# Fitting an antibody to an acidic protein surface

How does a binder grip a surface crowded with charge? This site on a single-stranded DNA-binding protein from Erysipelotrichaceae mixes many carboxylates with a few lysines and exposed nonpolar side chains. Covering a charged group strips away its water, a cost that new interactions must repay.

Target sequence: MNLVVLMGTLKVKPVLKESTQGNYYAEAKLEIERVGCESIKDEITITILNELAKEFVKEARENQMVAVKGMIHSDDGDYELIANKISFLS

Starting antibody Fv: VH: EVQLVQSGAEVKKPGASVKVSCKASGYGLADAGLYWVRQAPGQGLEWIGEIKVYLGIINFNEKFKSRATLTVDTSTSTAYLELSSLRSEDTAVYYCARKGEHSYWGQGTLVTVSS VL: DIQMTQSPSSLSASVGDRVTITCKASQNVYDELAWFQQKPGKAPKGLIRSASRLVSGVPSRFSGSGSGTDFTLTISSLQPEDFATYYCQQSDDFPNTFGQGTKVEIK

Here is the predicted structure of the unmutated complex.
């Protein structure tokens, strides 16, 4: 099973990007409080694809809390979190 | 054993196109990314673009966006960089590379553009 | 484009010296910083990824540090095979720009 669930704050309003082939995507950095040590914040980058990216960028605001469900893709130890679902909590 | 093996050197005239291949062995490109870099003689490194087939993403340095094409043939595990409307300043060694915890670089392909 | 500025542009050193090369980004690139070694006529070789993580098979005398805009590559005890040109590269945003390079020469 490859499942990730994150809850964090968008520090910056994400920007919709267009690949040269016309596919849309976005990258967002989430600030996440570390479980058991809330004074520590991790920054996690997520990748959002296609129609989900369009919807996400349209709705997203700076300093908004979101919940993300997705998966981790690895390429020679280089990891990408790919979002499958995003819910706005604030 | 993972390797990136590139096609041989090319000599082109201004205005022509070149297509450089990069064959990956020991892994497949269907689930891996690849990027391209060039280096003019005696100069530094210049990022050209990247391709991630599994995400449907191709990104270019804007400098090359109108003239460059990146493709992958997943059945042969081969990536291609095509650059059109060549100029003398496109003379360089072209490299393919993979990001990650190992250093995977092709051996380089010299493309010479001269009249 | 994010500019990556390396210092120094070149240096002369002896075997056994401690060598430090710096790289400054024109904006925050977090830890998305890599270091490469290149010898004449050869492809670049990855040394450091994610600012401080050693690439597989790279000798432990190489280390990287820094985050944000200021990064350092250190060679703790220079060896004969370390005379090369070194490049930093950010991968935070496109284009994934390289520094101009630092040539390490034998004194």
């Amino acid at each position: 099973m490859n499942l990730v669930v994150l809850m964090g704050t968008l520090k910056v309003k994400p920007v919709l990007k267009e690949s040269t082939q016309g596919n849309y995507y976005a990258e967002a950095k989430l600030e996440i409080e570390r479980v058991g040590c809330e004074s520590i914040k991790d920054e996690i980058t997520i990748t959002i694809l296609n129609e989900l990216a369009k919807e996400f960028v349209k709705e997203a605001r700076e300093n908004q809390m979101v919940a993300v469900k997705g998966m981790i893709h690895s390429d020679d130890g280089d990891y990408e979190l790919i979002a499958n679902k995003i819910s706005f909590l604030s | 054993e993972v390797q990136l093996v590139q096609s041989g050197a090319e000599v082109k005239k201004p205005g022509a196109s070149v297509k450089v291949s990069c064959k990956a062995s020991g892994y497949g490109l269907a689930d891996a990314g690849l990027y391209w870099v060039r280096q003019a003689p005696g100069q530094g490194l210049e990022w050209i673009g990247e391709i991630k087939v599994y995400l449907g993403i191709i990104n270019f340095n804007e400098k090359f966006k109108s003239r460059a094409t990146l493709t992958v043939d997943t059945s042969t595990s081969t990536a291609y960089l095509e650059l059109s409307s060549l100029r003398s300043e496109d003379t360089a060694v072209y490299y393919c590379a993979r990001k990650g915890e190992h250093s995977y670089w092709g051996q380089g392909t010299l493309v010479t553009v001269s009249s | 484009d994010i500019q990556m500025t390396q210092s120094p542009s070149s240096l002369s050193a002896s075997v056994g010296d401690r060598v430090t090369i710096t790289c400054k980004a024109s904006q925050n690139v977090y830890d998305e910083l890599a270091w490469f070694q290149q010898k004449p006529g050869k492809a670049p070789k990855g040394l450091i990824r994610s600012a401080s993580r050693l690439v597989s098979g790279v000798p432990s005398r190489f280390s990287g540090s820094g985050s944000g805009t200021d990064f350092t590559l250190t060679i703790s005890s220079l060896q004969p095979e370390d005379f090369a040109t070194y490049y930093c590269q950010q991968s935070d945003d496109f284009p994934n720009t390289f520094g101009q390079g630092t040539k390490v020469e034998i004194k």

The structures and binding effects described here may be plausible, but they are computed, not measured. The prefixes H: and L: mark the binder's heavy and light chains, and target residues have no prefix. Numbering runs sequentially along each chain. Each round starts from the working design, the best so far.

## The rim and the heavy-chain loops

What happens with H:Ile58 to Arg, in CDR-H2?

Predicted affinity holds about level, and the replacement is not kept. Both residues hydrogen-bond to Ser19 through their backbone, while packing moves from Gln21 to Thr20. A backbone contact can survive a change of side chain, which may explain the tolerance.

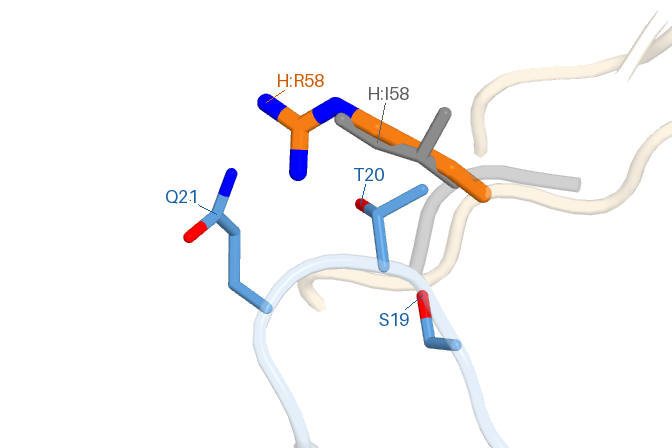
H:Ile58 to Arg beside Ser19, Thr20 and Gln21, with the old side chain gray, the new one orange and target residues blue. These views use one predicted model apiece and draw its polar contacts as dashes; the description keeps to bonds found in a majority of the models.

How does L:Asp93 to Ser, in CDR-L3, fare?

Computed binding hardly moves, so aspartate stays. Serine gives up the salt bridge to Lys17, and the H:Gly56 backbone bond to Asn23 also disappears. The charge pair may be worth little more than the water it displaces.

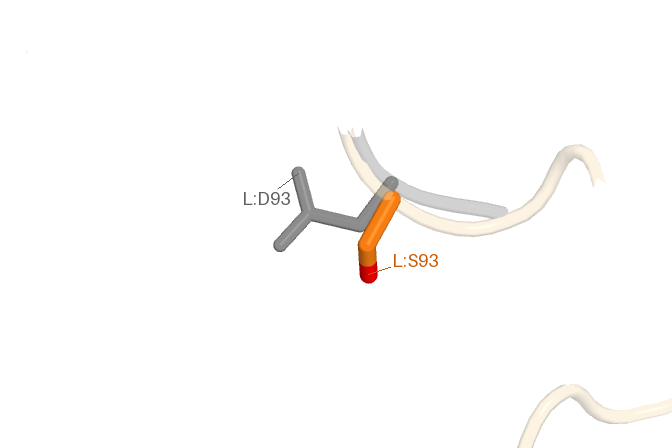
L:Asp93 to Ser, with the old binder laid onto the new pose and no target residue near enough to draw.

What comes of combining H:Gly56 to Trp, H:Arg98 to Tyr and H:Gly100 to Arg?

The result is a predicted loss, and all are dropped. In CDR-H3, tyrosine trades the salt bridge with Asp75 for a hydrogen bond and packing, while the new arginine rests against Asp78. In CDR-H2, the backbone bond at H:56 moves from Asn23 to Gln21. The binder shifts and loses backbone bonds to Asp75 and Asp76, but no single replacement can be blamed.

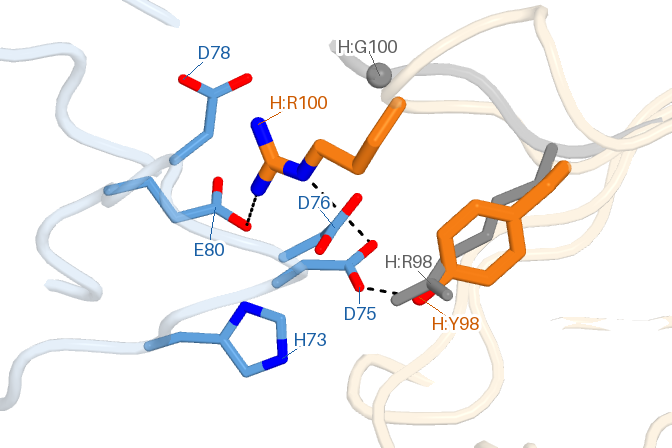
H:Gly100 to Arg and H:Arg98 to Tyr near Asp75, Asp76 and Asp78, with the old binder laid onto the new pose.

What about H:Lys52 to Tyr, H:Leu55 to Asn and H:Tyr104 to Lys?

Predicted affinity falls sharply, and the working design stands. Beforehand, H:Lys52 pairs with Glu80, H:Leu55 lies against Leu49 and Ile82, and H:Tyr104 grazes Asp76. The variant cannot be placed reliably. Removing both a complementary charge and a nonpolar contact from CDR-H2 is a plausible cause.

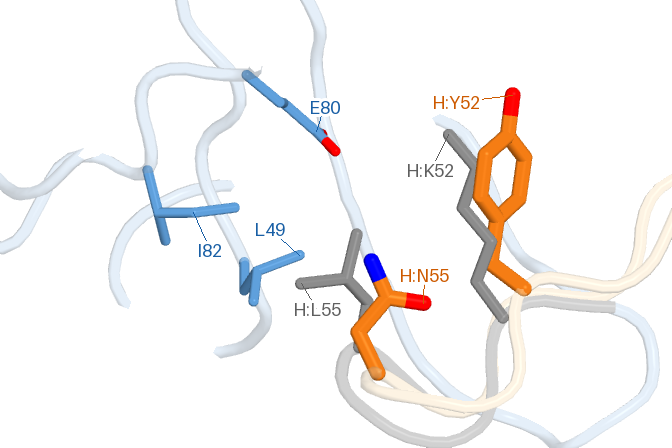
H:Leu55 to Asn and H:Lys52 to Tyr, with Leu49, Glu80 and Ile82.

How do H:Tyr54 to Phe and H:Glu101 to Val work together?

They come out about even in the prediction and are not adopted. Without the hydroxyl, H:54 in CDR-H2 loses its hydrogen bond to Glu80, but adds Met71 and Ile82 to its contact with His73. Valine in CDR-H3 preserves the backbone bonds to Asp76, suggesting that the glutamate's charge is dispensable. Meanwhile, H:Lys52 switches from Glu80 to Glu27.

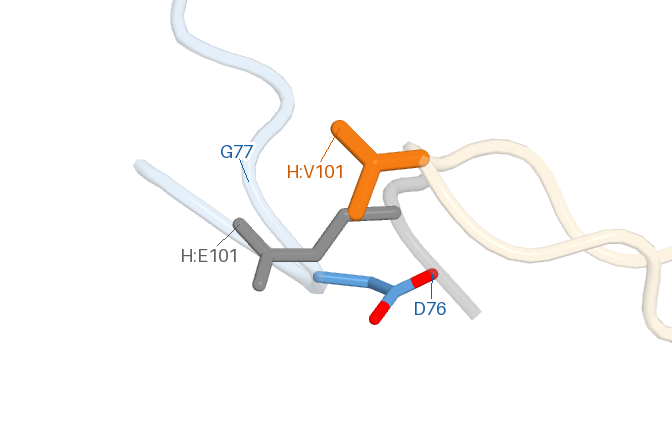
H:Glu101 to Val beside Asp76 and Gly77.

What follows from H:Asp31 to Ser, H:Gly100 to Asp and H:Tyr104 to Val?

The modelled interface deteriorates severely, so the set is discarded. H:Asp31 in CDR-H1 originally hydrogen-bonds to His73 and packs against it, while the other two residues only skim the acidic turn around Asp76. With no dependable structure for the variant, its contacts cannot identify the cause.

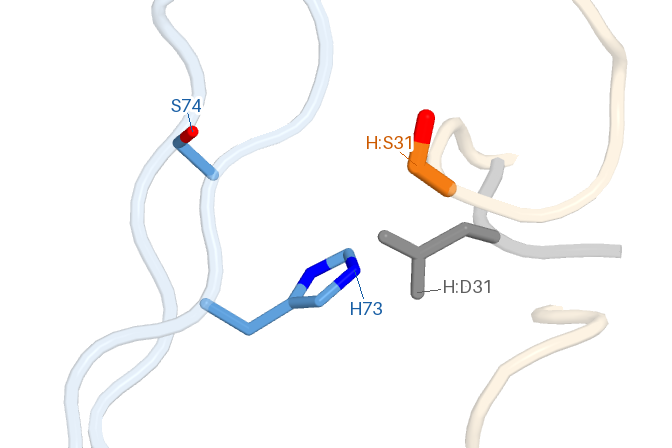
H:Asp31 to Ser near His73 and Ser74, with the variant laid onto the earlier pose.

What does H:Ile57 to Pro do in CDR-H2?

It brings a large predicted loss, and isoleucine stays. Isoleucine leans on Tyr25, whereas the proline variant finds no convincing placement. Proline restricts the backbone and removes its amide hydrogen, so it may distort a stretch whose neighbours bind through their own backbones.

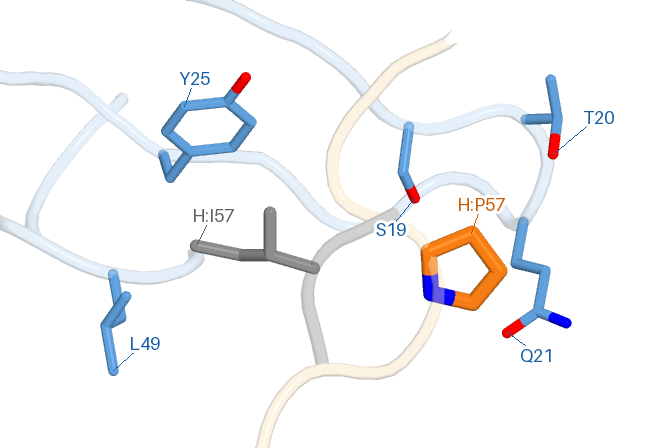
H:Ile57 to Pro among Ser19, Thr20, Gln21, Tyr25 and Leu49.

## Around the turn from Asp75 to Asp78

What is the effect of H:Gly100 to Asp alone?

Computed binding goes down steeply, and glycine is retained. Glycine sits at the fringe of Asp75, Asp76 and Asp78, and the variant has no trustworthy pose. An added carboxylate probably repels this cluster, though crowding may contribute. This replacement could by itself account for the earlier loss in the trio containing it.

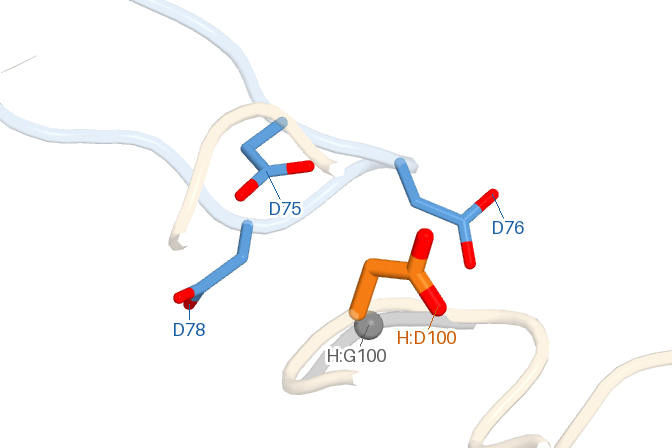
H:Gly100 to Asp near Asp75, Asp76 and Asp78, with the variant laid onto the earlier pose.

How does H:Gly33 to His, in CDR-H1, turn out?

Predicted affinity rises, and histidine enters the working design. Glycine's backbone bond to Asp75 disappears, and histidine makes no lasting target contact. Elsewhere, H:Asp31 gains packing with Asp75, H:Lys52 pairs with Glu27, and H:Tyr54 settles against Glu80, while backbone bonds to His73 and Asn23 go. The benefit may be indirect, since histidine's own contacts do not explain it.

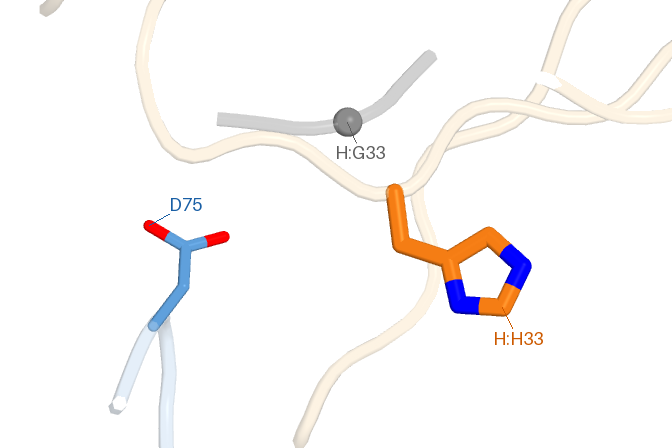
H:Gly33 to His beside Asp75.

What if H:Tyr54 to Phe is paired with H:Glu101 to Leu?

The prediction is essentially unchanged, and neither is kept. Phenylalanine stays against His73 and exchanges Glu80 for Ile82. Leucine, like valine before it, retains the backbone bonds and packing at Asp76, again suggesting that the main chain matters most at H:101.

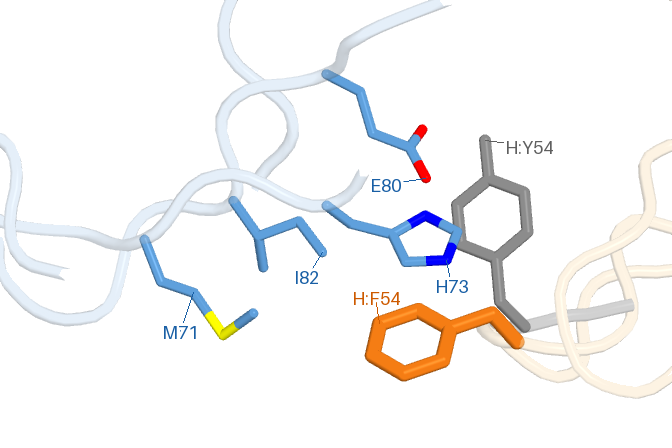
H:Tyr54 to Phe with Met71, His73, Glu80 and Ile82.

Where does the framework replacement L:Arg49 to Lys lead?

Computed binding stays much the same, so arginine remains. In the working design it pairs with Asp78 and hydrogen-bonds to the Gly77 backbone. Lysine keeps only the salt bridge, which suggests that either positive side chain can serve.

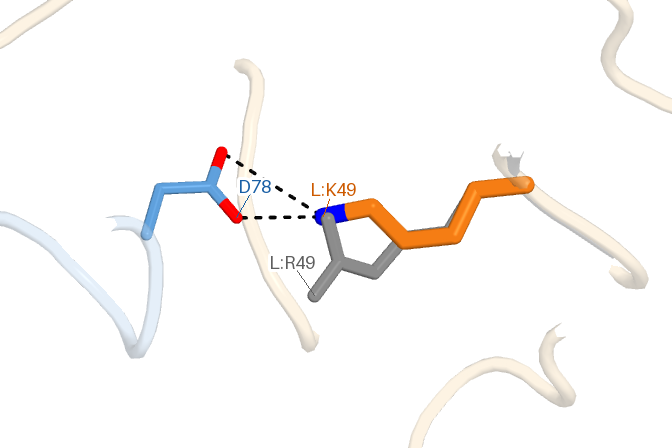
L:Arg49 to Lys beside Asp78, with the old binder laid onto the new pose.

What do H:Tyr27 to Ser and H:Glu101 to Gly produce?

They give a predicted gain, and both are carried forward. The CDR-H1 tyrosine only brushes Asp75 and Asp76, and serine has no stable contact. Glycine sheds the packing against Asp76 but keeps the backbone bonds. Removing negative charge may help, yet valine and leucine also remove it, in pairs that show no gain. Glycine's flexibility or the change at H:27 could therefore be responsible.

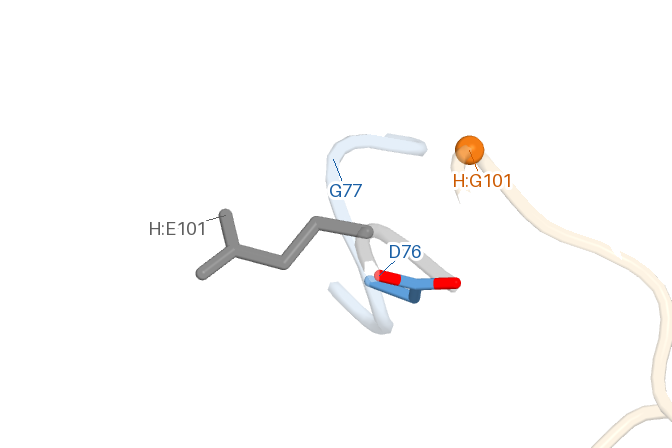
H:Glu101 to Gly next to Asp76 and Gly77.

## The strand face and its edges

How does H:Tyr54 to Phe fare alongside H:Ser103 to Gly?

This pair comes out behind in the prediction and is set aside. Phenylalanine again leaves Glu80, lying against Met71, His73 and Ile82. H:103 makes only glancing contact with Asp76 either way. Since the earlier phenylalanine pairs are neutral, a loosened CDR-H3 is a reasonable but untested suspect.

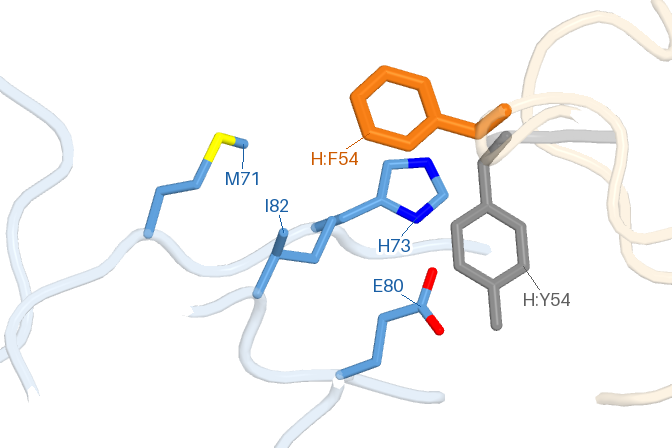
H:Tyr54 to Phe amid Met71, His73, Glu80 and Ile82.

What changes with H:Lys52 to His?

Predicted affinity falls, and lysine is kept. Its salt bridge to Glu27 gives way to a faint contact between histidine and Glu80, and H:Tyr54 loses its hold on Glu80 too. Shorter and mostly uncharged at neutral pH, histidine seems poorly matched to these carboxylates.

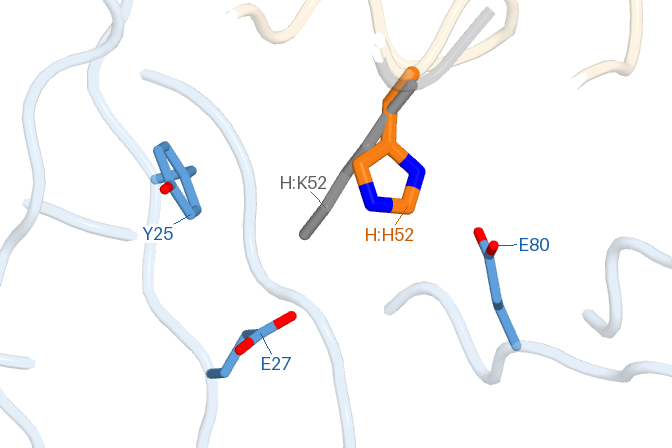
H:Lys52 to His with Tyr25, Glu27 and Glu80.

And H:Ile58 to Val together with H:Tyr104 to Ala?

The modelled interface deteriorates, leaving the working design as it is. Isoleucine by now makes backbone bonds to Thr20 and Gln21 and rests on Gln21, whereas valine scarcely reaches Ser19 and Thr20. The H:Phe60 backbone bond to Thr20 also goes, and alanine loses tyrosine's marginal contact with Asp76. A looser hold on the Thr20 loop may be the cause, but either replacement could bring that about.

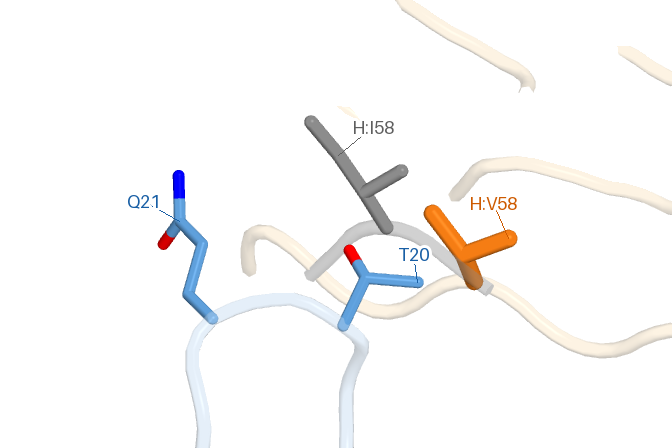
H:Ile58 to Val beside Thr20 and Gln21.

What is the result of L:Tyr30 to His, in CDR-L1?

There is no clear predicted change, and tyrosine stays. Either ring lies against Val12, so this contact appears undemanding. A salt bridge appears between L:Arg53 and Asp78 without any evident net benefit.

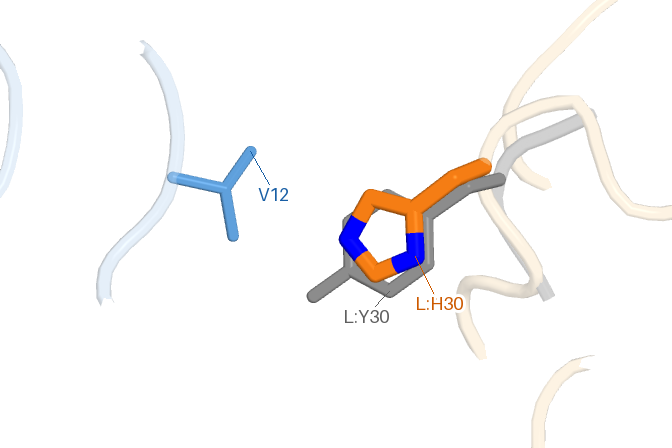
L:Tyr30 to His next to Val12.

What happens when H:Lys52 to Arg, H:Tyr54 to Phe and L:Phe94 to Pro are combined?

Computed binding goes up, and all three join the working design. Where lysine pairs with Glu27, arginine spans Glu27 and Glu80. Phenylalanine gives up the hydrogen bond to Glu80 and nestles against Met71, His73 and Ile82, while H:Leu55 gains contact with Glu80 and Ile82. L:94 in CDR-L3 only skims Tyr25, before and after. Arginine's broad guanidinium group may satisfy the carboxylate that phenylalanine leaves, although no replacement is isolated here.

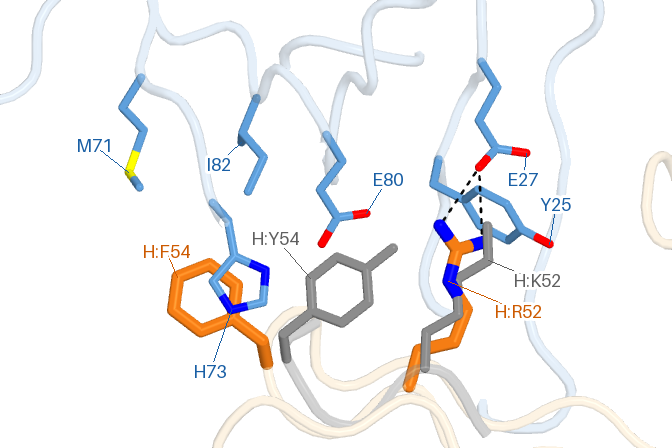
H:Tyr54 to Phe and H:Lys52 to Arg with Tyr25, Glu27, Met71, His73, Glu80 and Ile82.

## The whole interface

This working design is the best overall, far ahead of the start in the prediction and with a confidently modelled interface. It carries H:Tyr27 to Ser, H:Gly33 to His, H:Lys52 to Arg, H:Tyr54 to Phe, H:Glu101 to Gly and L:Phe94 to Pro.

Final sequence: VH: EVQLVQSGAEVKKPGASVKVSCKASGSGLADAHLYWVRQAPGQGLEWIGEIRVFLGIINFNEKFKSRATLTVDTSTSTAYLELSSLRSEDTAVYYCARKGGHSYWGQGTLVTVSS VL: DIQMTQSPSSLSASVGDRVTITCKASQNVYDELAWFQQKPGKAPKGLIRSASRLVSGVPSRFSGSGSGTDFTLTISSLQPEDFATYYCQQSDDPPNTFGQGTKVEIK

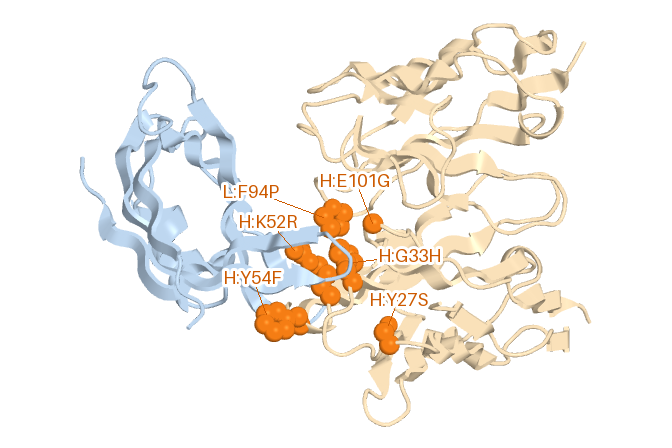
The final complex, with the target pale blue, the binder pale orange and side chains that differ from the start as orange spheres.

What does this target want from a binder?

On the strand face, the predictions favor a CDR-H2 that combines charge with nonpolar packing. That means a long positive side chain at H:52 for Glu27 and Glu80, an aromatic ring at H:54 against His73, leucine at H:55 near Ile82, and isoleucine at H:57 on Tyr25. The backbone around H:58 holds the Thr20 loop.

At the acidic turn, they favor keeping H:Arg98 opposite Asp75 and a positive residue at L:49 opposite Asp78, with H:Gly101 and H:His102 hydrogen-bonded to Asp76. Nearby, H:Asp31 holds His73, and histidine is preferred to glycine at H:33. The rim is more forgiving at L:30 and L:93.

The predictions argue most directly against aspartate at H:100, proline at H:57 and histidine at H:52. Replacing H:Tyr104 also calls for caution: every combination that does so shows a predicted loss, though its own share is unknown.